# A nanobody against a tyrosine phosphatase domain

The binder covers a largely helical surface of a tyrosine-specific protein phosphatase domain-containing protein, where hydrophobic side chains lie among charged ones beside a short loop. All structures and outcomes here are computed, not measured, with each effect drawn from comparing predicted interfaces.

Target: MGKLNGDHLDPTAIDISTNPLERRMRGTTAHGWIPFDVPYMTEIGENLWQGGCETGLKLPGNIKHLVSLYPWERYKTHEHLASELYVTMYDSTGQDTSQVEEIALWVAAKRRTGPVLVHCQAGLNRSALIAARALWLDGEIGTGKEIVEHLRATRSPAVLCNPAFEAEVLSWV

Starting nanobody: QVQLQESGGGLVQPGGSLRLSCAASGSLSGMRMLGWYRQPPGKQREWVATISSNLVIVYADSVKGRFAISRDNAKNTVYLQMNDLKPEDTAVYYCNARIPGTSSWGQGTQVTVSS

Here is the predicted structure of the unmutated complex.
């Protein structure tokens, strides 16, 4: 049942969830045509969330630290957000490894004080690369291969579908 | 298991400098992330600075431009150079190492900034 505008008969007033844990993204990746059907955000480790974003979504109240890698869509934030980091990353080849490491160190440090969400547009590649590096730096998961397997098991087989991102993570021993 | 021991704390006047050291019982080469944390009086422990195995460094906003973290793998030691010290920097400073599957903390060293 859609939302009513002035109490009646607005068939365009559709009740769309603003909760990124309920709202789902469905599609097929540009890289390898891998189907996916995931919530906008997924907890992939203790105090570590990975996801995408679409303007209109409300940041869940438990998230204390936000990293946005895609500034063109924004969560509606709340007053209890302790810190935010906005750094544009592109879903392309040739990532700046220094930048990835800096963001990942920030994530690893902040998750000690509360839940961190790292998001990009779809929550499959850029956010996965950052989250993967944070897990590796923290020593939580021993190798890049194990991290790829973990992220795909917890969020989607489509995670790290960009071959450049996958190859980068797989190189960590 | 790697053991960490901090040293170099003390009493210093505002605007002064101190250098903290963290000696490790084993090689730093297996440590992916090394860092300094501090616990101010009556407050929870907070992050100060980290350095990765790739020598990339990140600082907490409150210490940027005043503190410098470094590592000497030959001596198995991590340093924190603290300049332009302020009373709010008063805390017990802890060294931390992240190793696959575990982390190690030192016992801490007291830094007091007081006129």
């Amino acid at each position: 049942m859609g939302k009513l505008n002035g109490d009646h008969l607005d068939p365009t007033a559709i009740d769309i969830s603003t909760n990124p844990l309920e709202r789902r993204m469905r599609g097929t990746t540009a890289h390898g045509w891998i189907p996916f059907d995931v919530p906008y955000m997924t907890e992939i480790g203790e105090n570590l969330w990975q996801g995408g974003c679409e303007t209109g979504l409300k940041l869940p109240g438990n998230i204390k630290h936000l990293v946005s890698l895609y500034p063109w869509e924004r969560y509606k934030t709340h007053e209890h957000l302790a810190s935010e980091l906005y750094v544009t990353m592109y879903d392309s080849t040739g990532q700046d490894t220094s930048q990835v490491e800096e963001i990942a160190l920030w994530v690893a440090a902040k998750r000690r004080t509360g839940p961190v969400l790292v998001h990009c547009q779809a929550g499959l590649n850029r956010s996965a690369l950052i989250a993967a590096r944070a897990l590796w730096l923290d020593g939580e998961i021993g190798t890049g291969k194990e991290i790829v397997e973990h992220l795909r098991a917890t969020r989607s087989p489509a995670v790290l579908c960009n071959p450049a991102f996958e190859a980068e993570v797989l190189s960590w021993v | 298991q790697v053991q960490l021991q901090e040293s170099g704390g003390g009493l210093v006047q505002p605007g002064g400098s101190l250098r903290l050291s963290c000696a490790a019982s084993g090689s730093l080469s297996g440590m992916r992330m090394l860092g300094w944390y501090r616990q101010p009086p009556g407050k929870q422990r907070e992050w100060v600075a980290t350095i990765s195995s790739n020598l990339v460094i990140v600082y907490a906003d409150s210490v940027k431009g005043r503190f410098a973290i470094s590592r000497d793998n030959a001596k198995n030691t991590v340093y924190l150079q603290m300049n332009d010290l302020k009373p709010e920097d008063t805390a017990v400073y802890y060294c931390n190492a992240r190793i696959p599957g575990t982390s190690s903390w030192g016992q801490g060293t007291q830094v007091t900034v007081s006129s």

Numbering runs sequentially along each chain, not by an antibody scheme. At the start, the binder's CDR2 lies against target E101, E102 and L105, CDR1 reaches W136 and L137, and CDR3 meets R112, D138 and G139. Every substitution is in the binder, and each candidate is built on and compared with the best design so far.

## CDR1 and CDR2 across the hydrophobic patch

The binder bearing M33Q is predicted to engage the target more tightly than the starting design. In CDR1, methionine rests against target L105, A108 and L137. Glutamine gives up A108 but hydrogen-bonds to D138 and the L137 backbone. These bonds apparently outweigh the loss of binder R98's salt bridge to D138, and Q33 is carried forward.

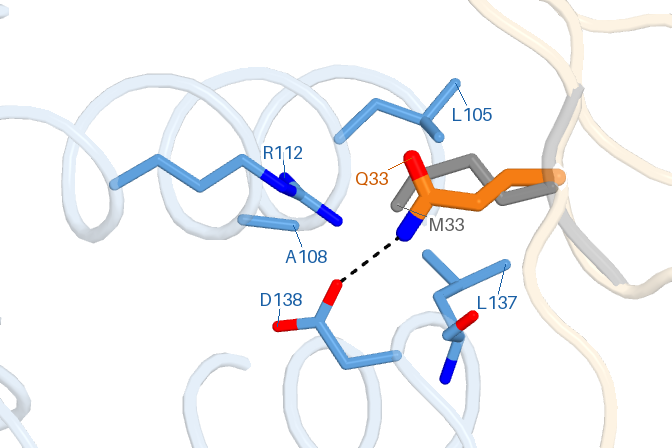
M33Q near target L105, A108, L137 and D138, with the old side chain gray, the new one orange and target residues blue. Each close-up shows one of several predicted models, with close polar atoms joined by dashes; only those that persist from model to model count as bonds in the text.

My read on N54K with V56I is probably no real difference in predicted affinity. In CDR2, lysine loses asparagine's hydrogen bond to target E101 and approaches the like-charged R133, while isoleucine adds S98 to valine's contacts. The effects may cancel or may both be small, and neither substitution is kept.

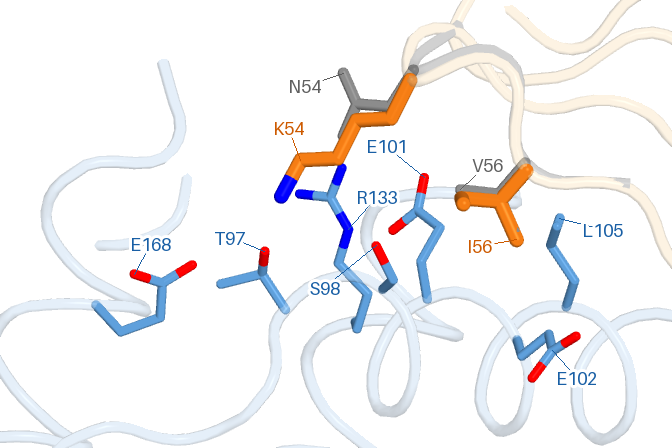
N54K and V56I near target S98, E101, E102, L105 and R133.

On this prediction, R32L with V56S would make binding much weaker. No reliable pose emerges. Leucine cannot reproduce arginine's hydrogen bonds to the target backbone at W136, I141 and G142, and serine offers less surface to L105 than valine. Either could be responsible.

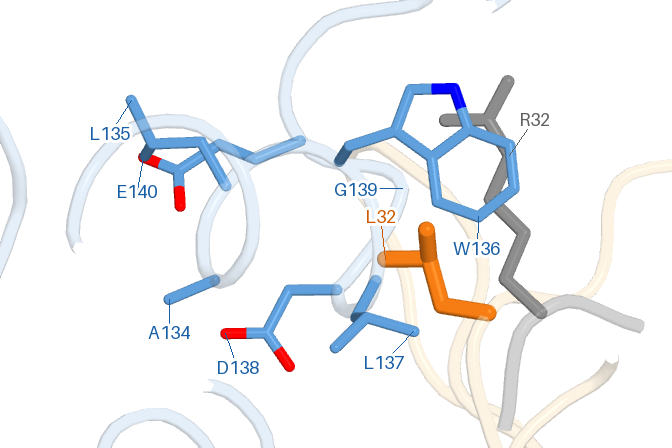
R32L, laid onto the earlier design's pose, near target W136, L137, D138 and G139.

## CDR2 along the E101 helix

The I57L variant is likely, as modelled, to bind far less avidly than the best design so far. Isoleucine only grazes target E102 and leucine makes no consistent contact, so the contacts do not explain a loss this large. Position 57 may instead influence the shape of CDR2.

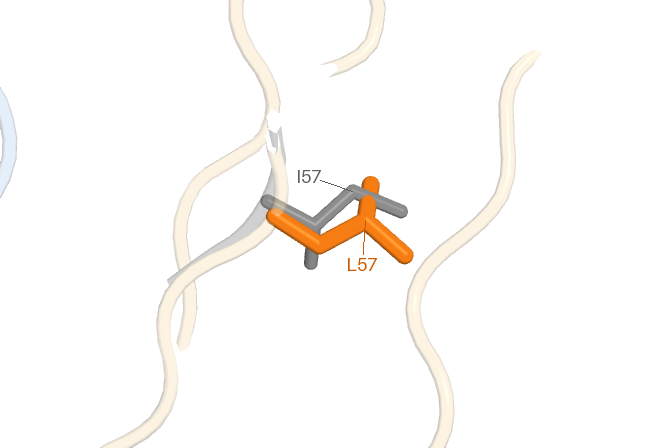
I57L, with no target residue close enough to be drawn.

Swapped into the best design so far, V56G severely impairs predicted binding. Valine lies against target E101, E102 and L105, whereas the glycine variant finds no convincing placement. Removing the side chain probably both strips away packing and loosens the loop.

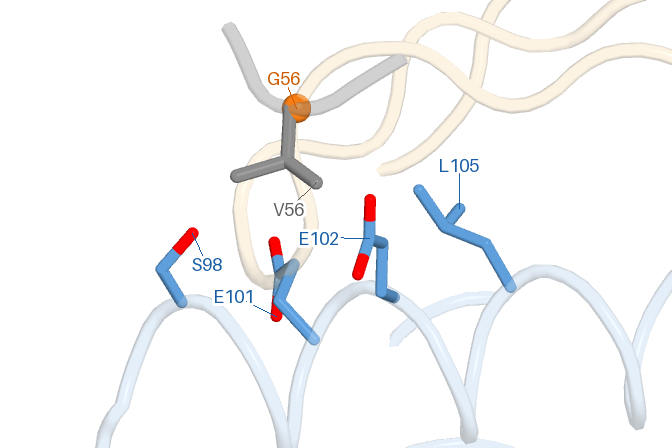
V56G, laid onto the earlier design's pose, near target S98, E101, E102 and L105.

S52L gives a much worse binder in the prediction. Serine hydrogen-bonds to target E101 and sits against L105, while leucine leaves the complex without a dependable pose. It lacks the hydroxyl and may be too bulky for the space.

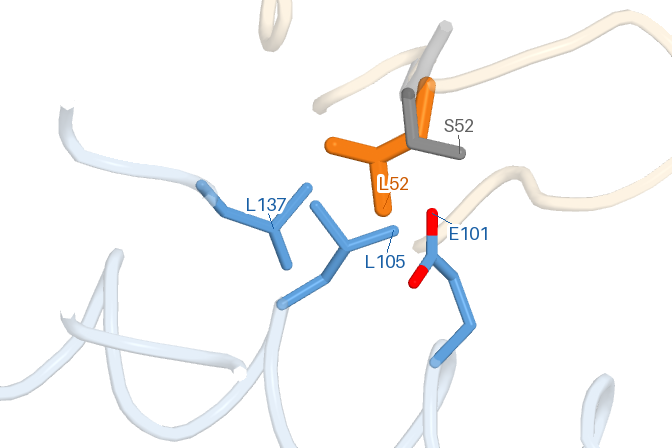
S52L, laid onto the earlier design's pose, near target E101, L105 and L137.

The binder bearing I57Q and V58L is expected to engage the target far less tightly. Glutamine loses the marginal E102 contact, leucine trades target E102 for W106 while keeping L105, and framework W47 loses target K110. The earlier I57L result makes position 57 a suspect, but this pair cannot settle it.

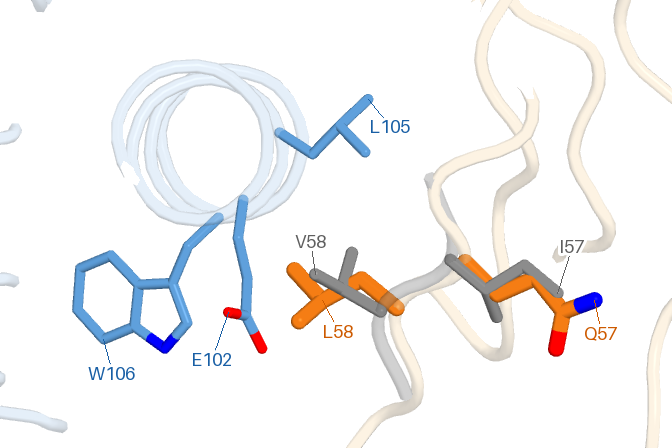
I57Q and V58L near target E102, L105 and W106.

For S52R, my read is probably a large loss in predicted affinity. Arginine could in principle pair with target E101, serine's hydrogen-bond partner, yet no credible pose appears. Together with S52L, this suggests a space too tight for a large side chain, even one of complementary charge.

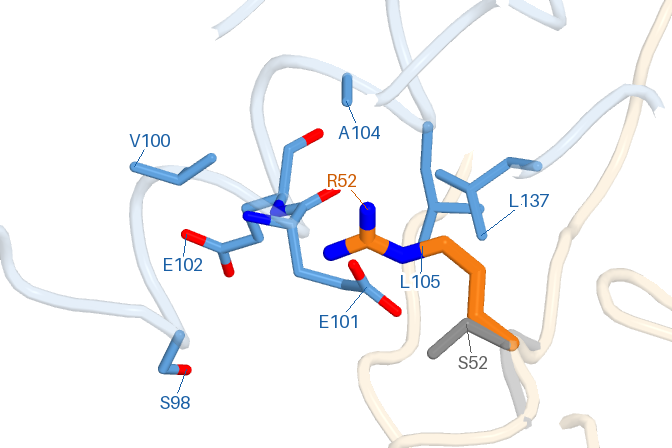
S52R, laid onto the earlier design's pose, near target E101, E102, L105 and L137.

## The G139 loop and R112

On this prediction, R32K with G101A would weaken binding greatly. Lysine keeps the packing on target W136 and L137 and the bond to the W136 backbone, but loses those to I141 and G142. In CDR3, alanine loses glycine's backbone hydrogen bond to target G139. Both substitutions thus loosen the hold on the same loop.

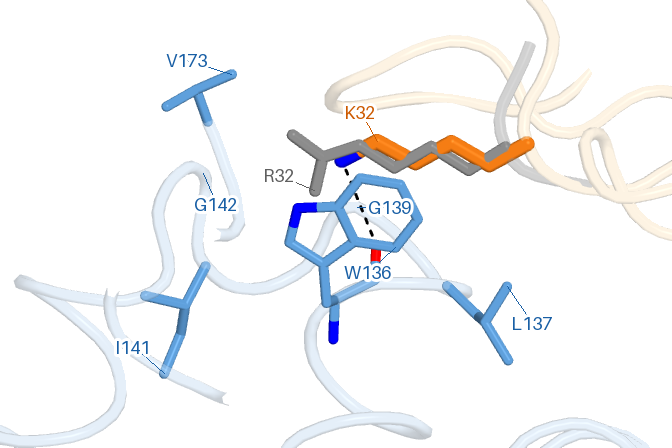
R32K near target W136, L137, I141 and G142.

The variant with G101A alone is likely to bind less avidly, according to the model. The backbone bond to target G139 survives here, so the contacts do not account for the decline, though the turn may favor glycine's flexibility. The loss is smaller than the pair's, implying that R32K adds a cost of its own.

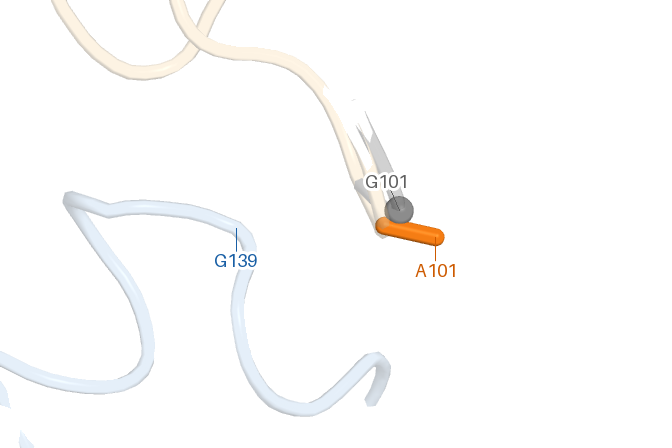
G101A beside target G139.

Swapped in together, S53I and I99G boost predicted binding. In CDR2, isoleucine packs against target W136, which serine only brushes. In CDR3, position 99 stays peripheral to D138 and G139, but neighboring R98 regains its D138 salt bridge and bonds to that residue's backbone. Binder Q33 and T50 lose L105, and R32 loses its I141 bond. Better packing or a freer CDR3 could explain the gain, and both substitutions are carried forward.

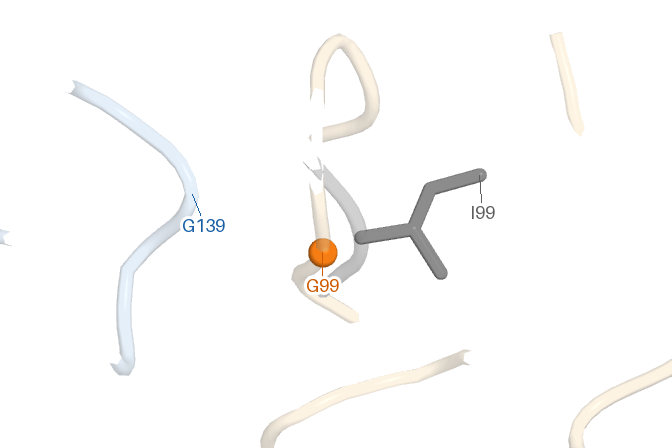
I99G beside target G139.

I57P with S103D makes a better binder in the prediction. In CDR3, aspartate forms a salt bridge with target R112, where serine has no stable contact. Proline only skims E102, though it may constrain CDR2 usefully. Binder Q33 and T50 recover L105 as V56 loses it, and R98 gives up its backbone bond. The salt bridge is an appealing explanation but is not isolated, and both substitutions are kept.

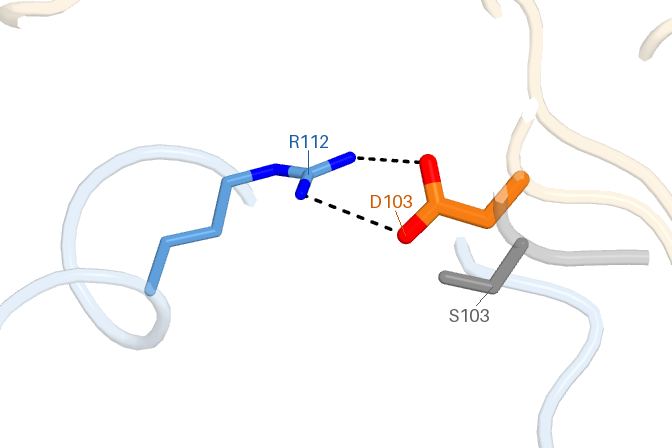
S103D beside target R112.

## The helix face and its margins

The binder bearing V58M is predicted to engage the target about as tightly as the best design so far. Methionine adds target E102 and W106 to valine's L105 contact, but binder T50 loses L105 and V56 loses E102. Packing seems merely redistributed, so valine stays.

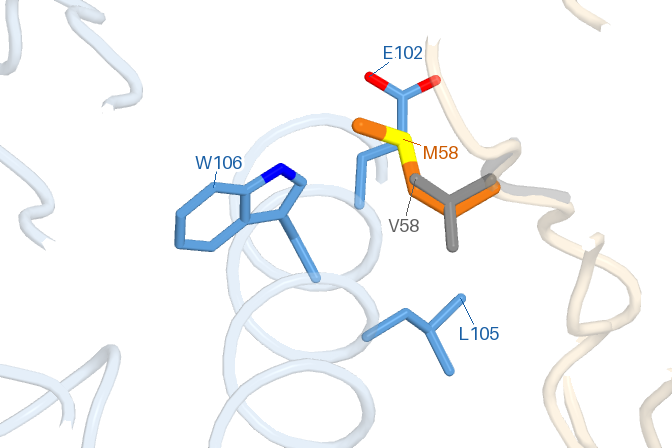
V58M near target E102, L105 and W106.

My read on N54R with G99A is probably no real change in predicted affinity. Arginine replaces the hydrogen bond to target E101 with salt bridges to E101 and E168, but nearby R133 may repel it. Alanine remains peripheral, while binder P100 gains contact with G139. Neither substitution is adopted.

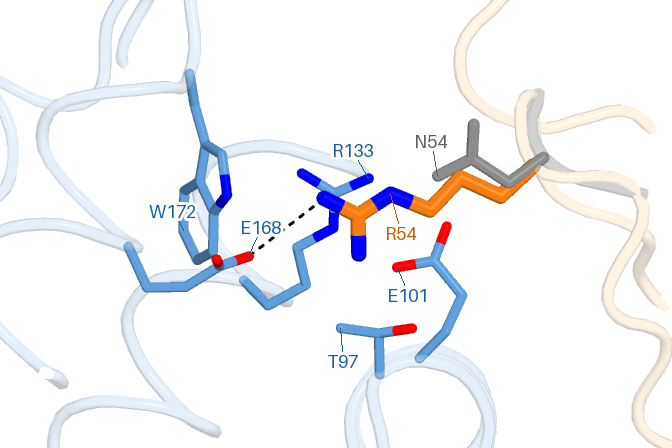
N54R near target E101, R133 and E168.

On this prediction, T50L with S52H would make binding far weaker. The original CDR2 side chains both touch target L105, with serine also bonding to E101, and their larger replacements yield no trustworthy pose. Crowding fits the other results at 52, although T50L may contribute.

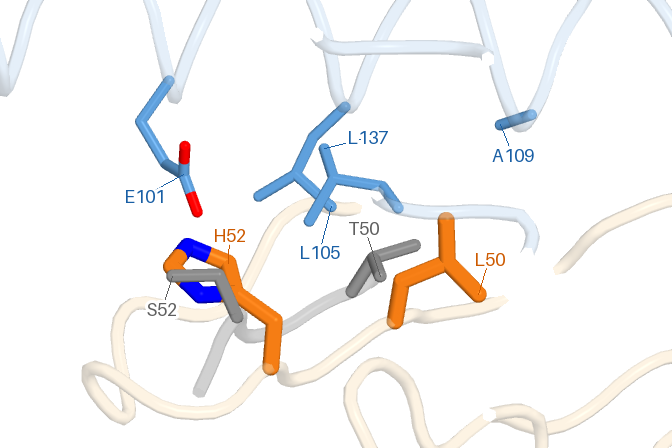
T50L and S52H near target E101, L105, A109 and L137.

The R32Y and Q33I variant is expected to bind much less avidly. Its placement is uncertain. Tyrosine removes the guanidinium that suits the backbone of target W136 and G142, and isoleucine cannot make glutamine's hydrogen bonds to L137 and D138. Their separate costs are unknown.

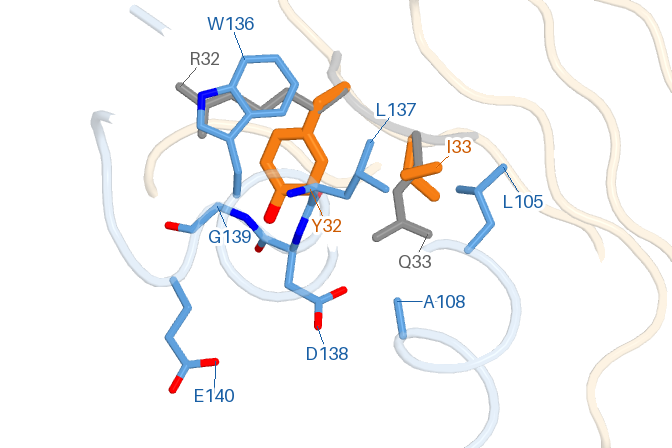
R32Y and Q33I, laid onto the earlier design's pose, near target L105, W136, L137 and D138.

Swapped into the best design so far, R32Y and G99Y sharply impair predicted binding. Again no pose is well supported. Arginine's backbone bonds are forfeited, and a bulky ring replaces glycine near target D138 and G139. R32Y is shared with the previous candidate, but it is not tested alone.

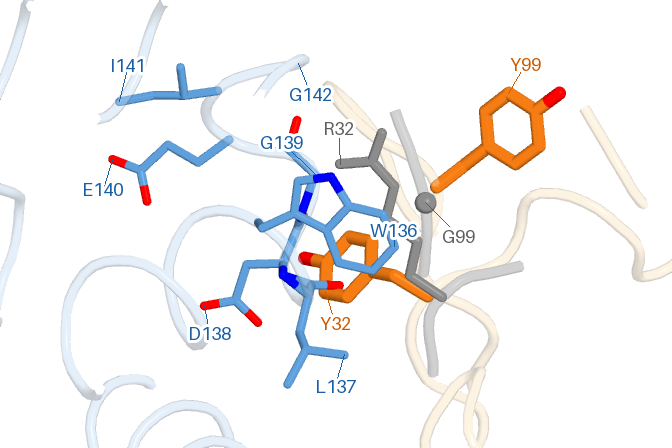
R32Y and G99Y, laid onto the earlier design's pose, near target W136, D138, G139 and G142.

N54Q brings essentially no change in predicted binding. Glutamine loses the hydrogen bond to target E101 and makes only glancing contact with E101 and R133, suggesting that this bond contributes little. Asparagine stays.

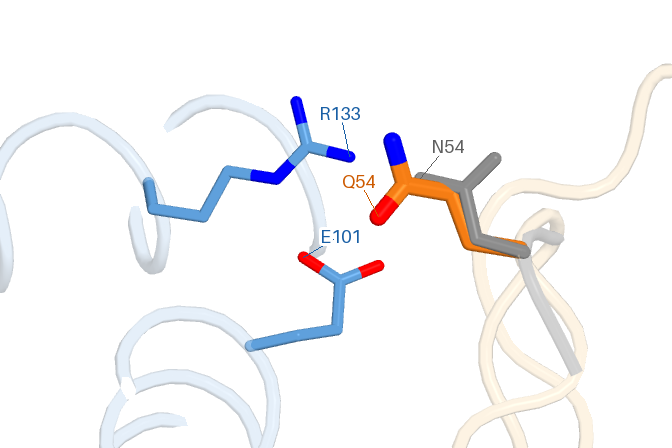
N54Q near target E101 and R133.

## The whole interface

The best design overall carries M33Q, S53I, I57P, I99G and S103D. It has a confidently modelled interface and is predicted to bind far better than the start.

Final nanobody: QVQLQESGGGLVQPGGSLRLSCAASGSLSGMRQLGWYRQPPGKQREWVATISINLVPVYADSVKGRFAISRDNAKNTVYLQMNDLKPEDTAVYYCNARGPGTDSWGQGTQVTVSS

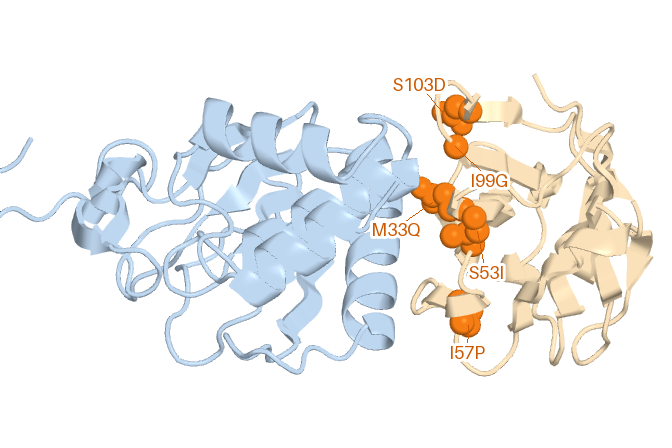
The final complex, with the target pale blue, the binder pale orange and side chains that differ from the start as orange spheres.

## What this target wants

The predictions favor hydrogen-bond donors along the target's W136 to G142 stretch. Glutamine at binder position 33 is the one gain traced to a single substitution. Every candidate replacing binder R32 fares much worse, although each carries another change. Glycine is preferred to alanine at binder position 101.

Along the target's E101 and L105 helix, they favor a small hydrogen-bonding serine at binder position 52 and a branched hydrophobic residue at 56. Binder position 54 tolerates several polar side chains, and 58 accepts methionine without benefit. Target R112 is met by binder D103, Y37, N96 and W105, with R98 bridging to target D138. D103 with P57, and I53 on target W136 with G99, are supported only as pairs.

The predictions argue against bulk at binder position 52, glycine at 56, replacing R32, and treating 57 as free to vary because it makes so little contact.